Nanobody substitutions against a MADF domain-containing protein

The site on this MADF domain-containing protein from Obtectomera poses a problem of mixed chemistry: its helices present aliphatic and aromatic side chains among polar and charged ones. A binder must cover the greasy surface without stranding polar groups. All structures and binding effects here are computed, and only experiments could confirm them.

Target sequence: MDKEDSIRLIQLYGSFKMLWDSKDPDHLNKSKREDCWRKISKEMKLPIPELKKKLDSLTGSYRREKSKQRKSNITGSGKDSFI

Starting nanobody: QVQLQESGGGLVMTGGSLRLSCAVSGRNSDDYSVAWFRQAPGKEREFVSGMMWSFRFTYSADSVKDRFTISRDKTKNTVYLQMNSLKPEDTAVYYCAADEDLSPPLLVDEDAKDYWGQGTQVTVSS

In silico complex, binder last:
Amino acid sequence: MDKEDSIRLIQLYGSFKMLWDSKDPDHLNKSKREDCWRKISKEMKLPIPELKKKLDSLTGSYRREKSKQRKSNITGSGKDSFI
Amino acid sequence: QVQLQESGGGLVMTGGSLRLSCAVSGRNSDDYSVAWFRQAPGKEREFVSGMMWSFRFTYSADSVKDRFTISRDKTKNTVYLQMNSLKPEDTAVYYCAADEDLSPPLLVDEDAKDYWGQGTQVTVSS
Repeated sequence: MDKEDSIRLIQLYGSFKMLWDSKDPDHLNKSKREDCWRKISKEMKLPIPELKKKLDSLTGSYRREKSKQRKSNITGSGKDSFI
Repeated sequence: QVQLQESGGGLVMTGGSLRLSCAVSGRNSDDYSVAWFRQAPGKEREFVSGMMWSFRFTYSADSVKDRFTISRDKTKNTVYLQMNSLKPEDTAVYYCAADEDLSPPLLVDEDAKDYWGQGTQVTVSS
């Protein structure tokens, strides 16, 4: 998957709020989630497992960067770390 | 280090328009997102509208999506929030915020934001 395909995947995924917004009423609706993934798969011409794997890789950047910045209990920044 | 400076707030009548600006300085990178949040008196801060520059992606909360538009001026490194058809319930302090992560769930997440402006007051009167 090249750079333009990654941009298109993020844009397409982002257009389906219910897939990523836990406050969306349909967020836990398995049938509607599967419908959204089928639409993404048809548009991208790629299998759903491959698309999910790529999205996990793209979103994993945030977790790596936040871990580096927090440095676990360095100064007591005022944020709770329950997440 | 990124610095954010909001401007454009003020007093406006119901039905009016305002354009907020968020000037971004300190880093010359396309790998960050900018989002607007607002906090009305006695309420929790909430997401309004945001964008991820590298993905040409924008997203707005349902309560404002038909009235507010987010845009960017690359030459001024400035993000705008155009607010039309303003209502009294839009009265709040508006903040711009940024982080270096580029995904839709993090765009709307205030806890993911590493940089915040000081806020600008918007007051919509009847």

Numbering is sequential along each chain, not by an antibody scheme. At the start, the nanobody's CDR2 loop meets the target from Glu4 to Trp20, while CDR3 reaches Trp20, Tyr62 and Lys66, among others. Each candidate substitutes binder residues in the working design, the best so far, and is compared with it.

1. What does L102I+D114N do in CDR3? Leu102 grazes target Ile10, and Asp114 forms a salt bridge with target Lys66. Prediction: The pair is predicted to be tolerated, without a gain, and is not kept. Ile102 rests against target Tyr62, neutral Asn114 only brushes Lys66, and binder Ser103 leaves target Thr59. The new packing may offset the losses.

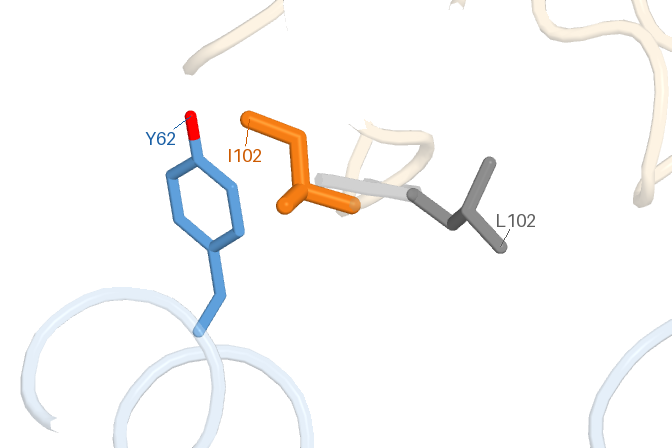
L102I near target Tyr62, with the old side chain gray, the new one orange and the target blue. Only one of the repeated predictions is pictured each time, with dashes for its possible hydrogen bonds; the text counts only contacts that most of the models share.

2. How does F57Y+D99T fare? Phe57 in CDR2 lies against target Gly14, while Asp99 in CDR3 has no lasting target contact. Prediction: This candidate is expected to be a stronger binder and becomes the working design. In a shifted pose, Tyr57 still covers Gly14 and adds a hydrogen bond to its backbone, which glycine leaves accessible. That bond plausibly helps, though Thr99, also without a steady partner, could contribute indirectly.

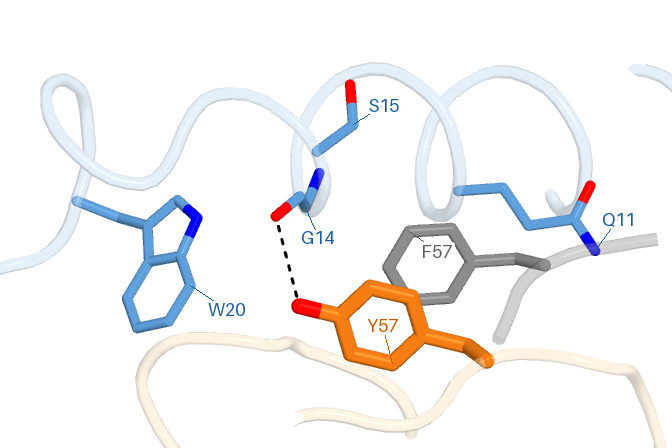
F57Y with target Gln11, Gly14, Ser15 and Trp20.

3. What follows from D31P+D114E? Neither Asp31 in CDR1 nor Asp114 in CDR3 steadily touches the target in the working design. Prediction: Binding is predicted to be far worse, and the candidate is dropped. No reliable pose emerges, and lost contacts offer no explanation. Proline may constrain CDR1 unfavorably, but the longer glutamate cannot be cleared of blame.

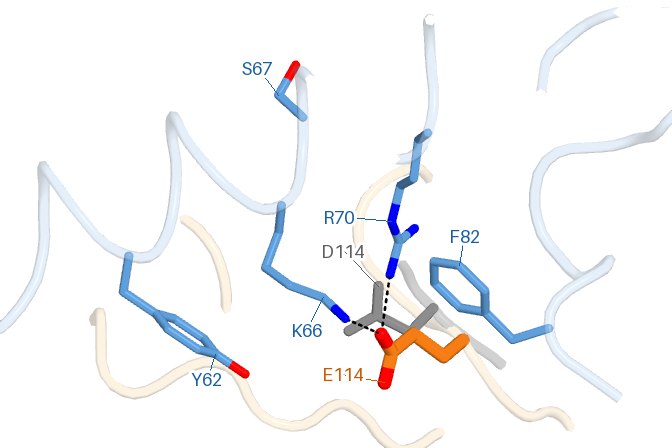
D114E with target Tyr62, Lys66 and Arg70.

4. What happens with Y57V+Y59F+L106Q+V108F? In CDR2, Tyr57 binds target Gly14 and Tyr59 leans on target Lys17 and Trp20. In CDR3, Val108 also meets Trp20, while Leu106 has no steady partner. Prediction: The set is predicted to be highly damaging and is discarded. The model cannot place it with confidence. Valine lacks the ring and hydroxyl that engage Gly14, and Phe108 might crowd Trp20, but the effects cannot be separated.

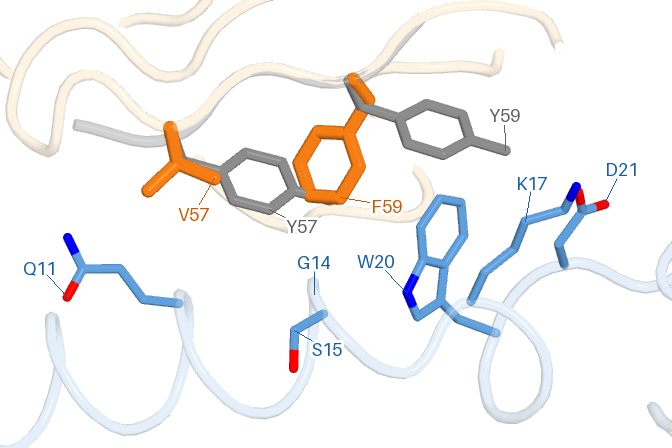
Y57V and Y59F, laid onto the earlier pose, with target Gly14, Lys17 and Trp20.

5. Does V34I+F55Y change the fit? Val34 in CDR1 makes no consistent target contact, and Phe55 in CDR2 nestles against target Ile7, Ile10 and Gln11. Prediction: This candidate is expected to be a much weaker binder, so the working design stands. Its pose is uncertain. The substitutions add only a methylene and a hydroxyl, and the contacts do not reveal which is responsible.

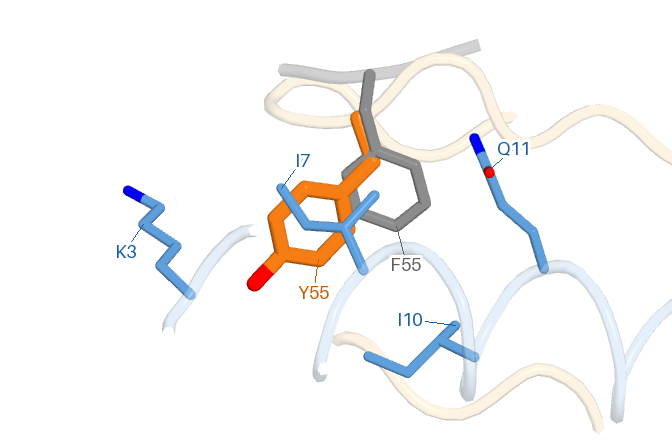
F55Y with target Ile7, Ile10 and Gln11.

6. What about W53I+F55Y, both in CDR2? Trp53 has no steady target partner, and Phe55 again starts against target Ile7, Ile10 and Gln11. Prediction: The pair is predicted to boost binding greatly and is carried forward. The pose shifts, and Tyr55 lies against Ile10, with a hydrogen bond from its backbone to Gln11 and another to the backbone of target Leu58. Binder Tyr57 gains contact with Gln11, while Ile53 has no steady partner. Tyrosine seems suited to this greasy patch with a polar backbone group nearby. Since candidate 5 also carries F55Y, its value apparently depends on the accompanying substitution; perhaps removing bulky Trp53 lets the loop settle.

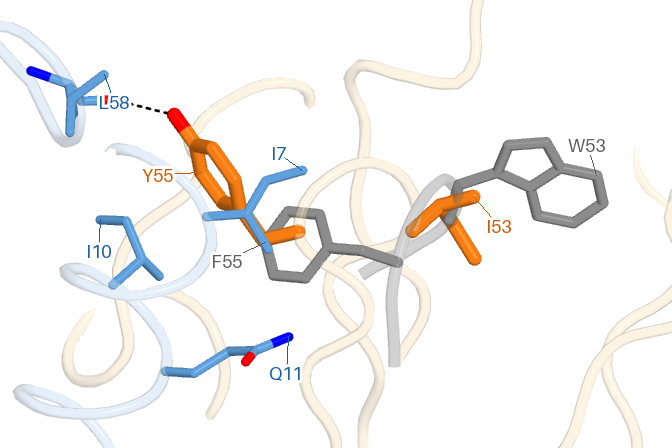
F55Y and W53I with target Ile7, Ile10, Gln11 and Leu58.

7. How does I53E+L102T compare? Ile53 holds no steady target contact, and Leu102 skims target Leu58 and Thr59. Prediction: The candidate is predicted to bind worse and is set aside. In a shifted pose, Thr102 meets target Tyr62 and Glu53 finds no regular partner. The contacts do not account for the decline, though a new charge might unsettle CDR2.

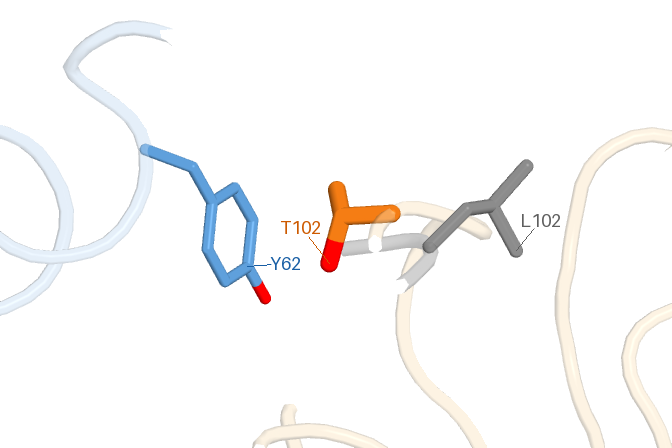
L102T near target Tyr62, with the old binder laid onto the new pose.

8. What is the effect of S54G+R56L+Y59W+D101S? Arg56 forms a salt bridge with target Glu4, lies along target Ile7 and hydrogen bonds through its backbone to target Gln11. Tyr59 contacts target Trp20, while Ser54 and Asp101 graze target Ile7 and Arg63, respectively. Prediction: These substitutions are predicted to diminish binding and are not adopted. The pose shifts, with Trp59 against target Lys17 and Trp20, Ser101 against target Tyr62, and Gly54 brushing target Lys3 and Ile7. Leu56 keeps only the backbone bond, so losing arginine's charge and reach may outweigh the added packing.

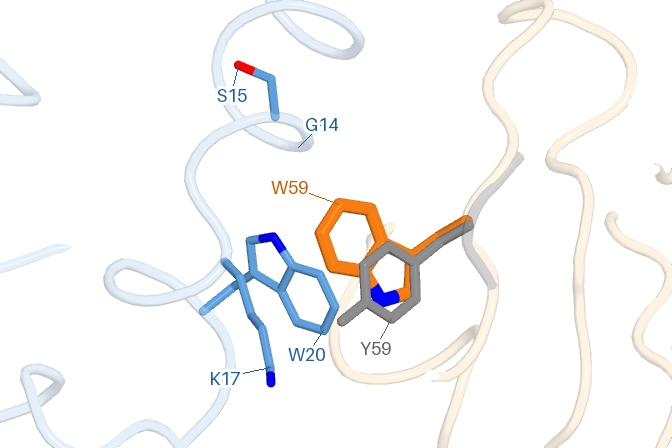
Y59W with target Gly14, Lys17 and Trp20.

9. Where does Y55R+P104S lead? Tyr55 links target Ile10, Gln11 and Leu58, while Pro104 in CDR3 sits against target Tyr13 and Trp20. Prediction: A far weaker binder is expected, and the working design is unchanged. No dependable pose is found. Both substitutions put polar groups against largely nonpolar surface, and serine also gives up proline's rigidity, so either could be costly.

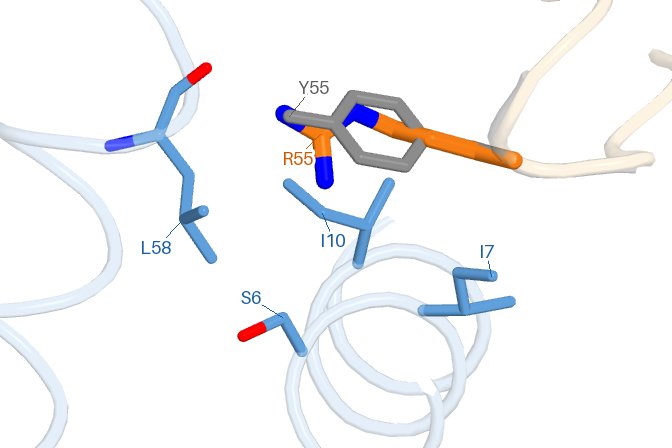
Y55R, laid onto the earlier pose, with target Ile7, Ile10 and Leu58.

10. What comes of I53E+Y57F? Ile53 lacks a steady partner; Tyr57 rests on target Gln11 and Gly14 and hydrogen bonds to the Gly14 backbone. Prediction: The pair is predicted to be severely damaging and is rejected. Phe57 retains only the Gly14 packing, and Glu53 remains unpartnered. Binder Pro104 and Leu106 gain target Ile10 and Tyr62, respectively, while Ser103 loses target Thr59. The drop exceeds that of candidate 7, which shares I53E, suggesting that the hydroxyl matters, although Y57F is not tested alone.

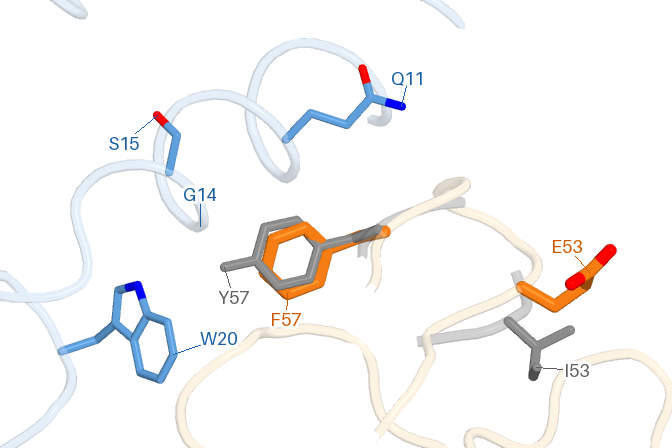
Y57F and I53E with target Gln11, Gly14 and Trp20.

11. How does binding respond to M52I+S54I+D101G+P105G? Met52, Ser54 and Asp101 lightly touch target Ile10, Ile7 and Arg63, respectively, and Pro105 lies against target Trp20. Prediction: The combination is predicted to be advantageous and becomes the working design. The pose shifts, with Ile54 grazing Ile7, Gly105 just reaching Trp20, and Ile52 and Gly101 making no steady contact. These contacts do not explain the gain. The glycines may let CDR3 adjust, but no single substitution can be credited.

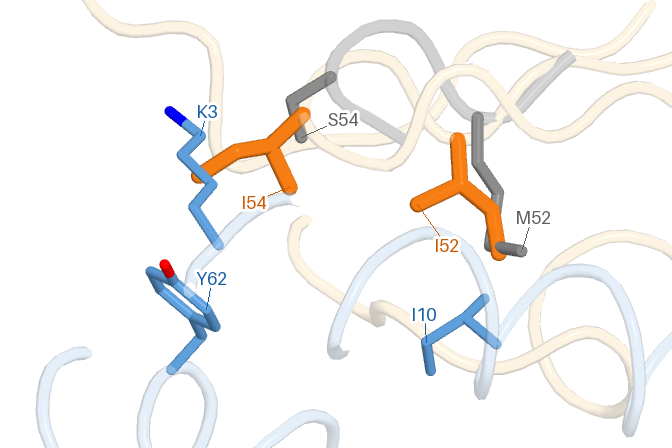
S54I and M52I with target Lys3, Ile10 and Tyr62.

12. What does P104I+L106G do? Pro104 contacts target Tyr13 and Trp20, whereas Leu106 has no regular partner. Prediction: The candidate is expected to be a weaker binder and is not retained. Ile104 keeps both aromatic contacts, and Gly106 skims target Tyr62 and Glu65. As the pose shifts, binder Tyr57 gains target Ile10 and the backbones of Leu102 and Ser103 bond to Glu65, but Ser103 leaves target Thr59. Trading away proline and adding glycine may loosen the loop too much.

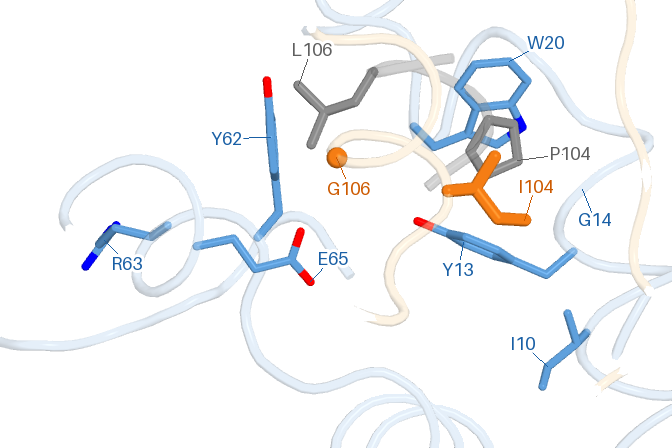
P104I and L106G with target Tyr13, Trp20, Tyr62 and Glu65.

13. What results from Y55K+L102V+L106I+D114E? Tyr55 now fits against target Ile7, Ile10 and Leu58 and retains both hydrogen bonds. Leu102 brushes target Ile10, Leu58, Thr59 and Tyr62, Leu106 lacks a steady partner, and Asp114 pairs with target Lys66. Prediction: Binding is predicted to diminish sharply, so none is kept. The nanobody adopts a different pose, with Val102 against Thr59 and bonded through its backbone to target Asp56, and Ile106 grazing target Lys52 and Asp56. Lys55 and Glu114 hold no steady contacts. Lysine probably suits the nonpolar patch poorly, and the lost salt bridge may add to the cost.

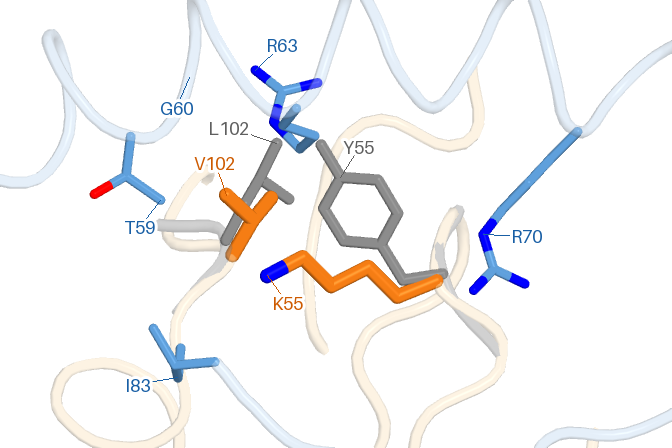
Y55K and L102V with target Thr59, Gly60 and Arg63, the old binder laid onto the new pose.

14. How does Y57L+S103P fare? Tyr57 covers target Gln11 and Gly14 and bonds to the latter's backbone, while Ser103 touches target Thr59. Prediction: This candidate is predicted to bind far worse and is dropped. Its placement is unreliable. Leucine's side chain cannot make the hydrogen bond, and a proline directly before binder Pro104 may distort CDR3.

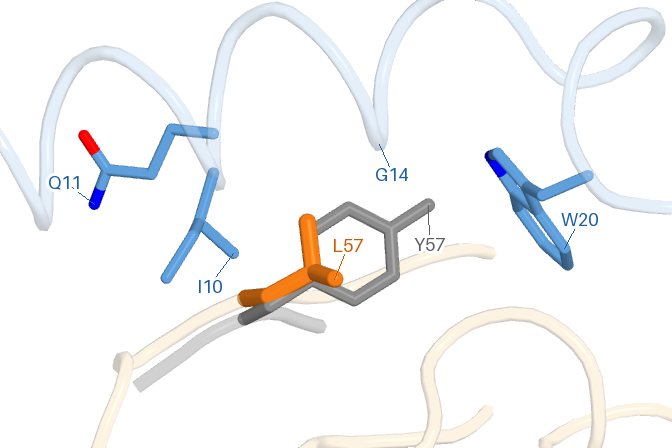
Y57L with target Ile10, Gln11, Gly14 and Trp20.

15. What happens with D31T+Y57N? Asp31 has no lasting target contact, and Tyr57 engages target Gln11 and Gly14 as before. Prediction: The pair is predicted to be very damaging, and the working design stays. No convincing pose emerges. Asparagine can donate a hydrogen bond but probably lacks tyrosine's reach and broad face; Thr31 may also play a part.

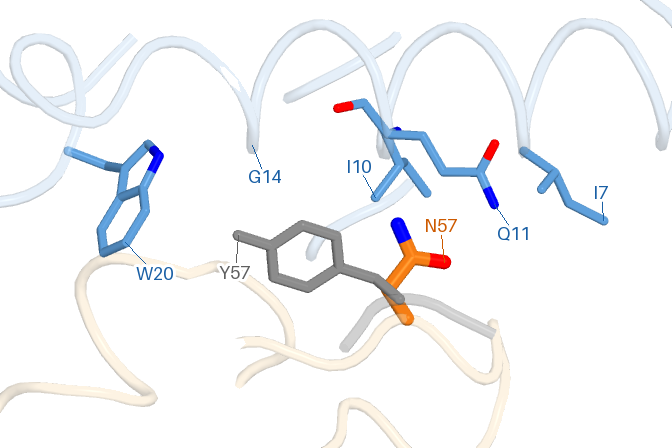
Y57N with target Ile10, Gln11, Gly14 and Trp20.

16. What is the effect of D31L+L102A? Asp31 has no steady partner, and Leu102 lightly touches target Ile10, Leu58, Thr59 and Tyr62. Prediction: A much weaker binder is expected, and the candidate is discarded. The pose is unresolved. Alanine may leave a gap, but every candidate replacing Asp31 fares badly, hinting at an indirect role that its contacts do not show.

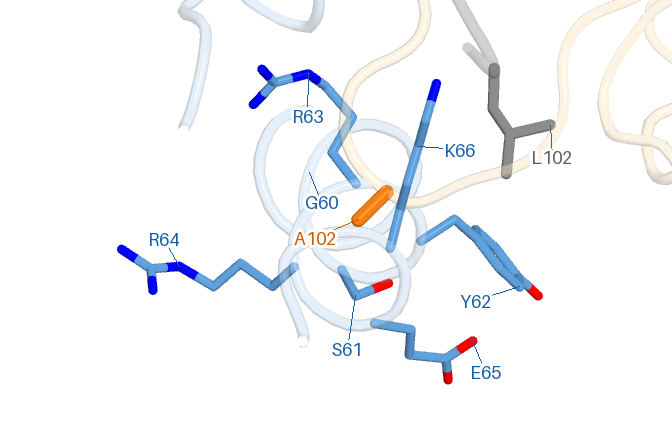
L102A, laid onto the earlier pose, with target Tyr62, Arg63 and Glu65.

The best design overall is candidate 11, which carries M52I+W53I+S54I+F55Y+F57Y+D99T+D101G+P105G. It is predicted to bind far better than the starting nanobody, with a confidently modelled interface.

Final nanobody: QVQLQESGGGLVMTGGSLRLSCAVSGRNSDDYSVAWFRQAPGKEREFVSGMIIIYRYTYSADSVKDRFTISRDKTKNTVYLQMNSLKPEDTAVYYCAATEGLSPGLLVDEDAKDYWGQGTQVTVSS

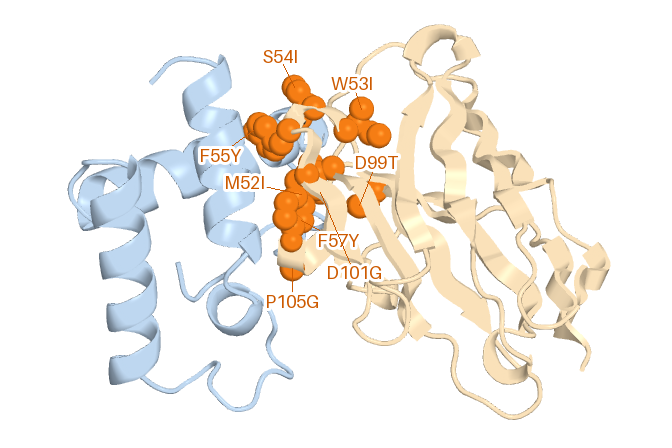
The final complex, with the target pale blue, the binder pale orange and side chains that differ from the start as orange spheres.

For this target, the predictions favor CDR2 side chains that combine nonpolar surface with a polar tip. Binder Tyr55 fills the patch at target Ile7, Ile10 and Leu58, and Tyr57 covers target Gln11 and Gly14, each also bonding to the target backbone. Tyr59 adds an aromatic ring against target Lys17 and Trp20. In CDR3, compact, nonpolar Pro104 meets target Tyr13 and Trp20, Val108 helps cover Trp20, and small Ser103 touches target Thr59. Complementary charges flank this core, pairing binder Arg56 with target Glu4 and binder Asp114 with target Lys66, although a candidate without the latter pair is tolerated.

The predictions argue against a positive charge at binder position 55, glutamate at 53, and replacing Tyr57, Pro104 or Asp31. Each of these changes comes with other substitutions, so the warnings remain inferences.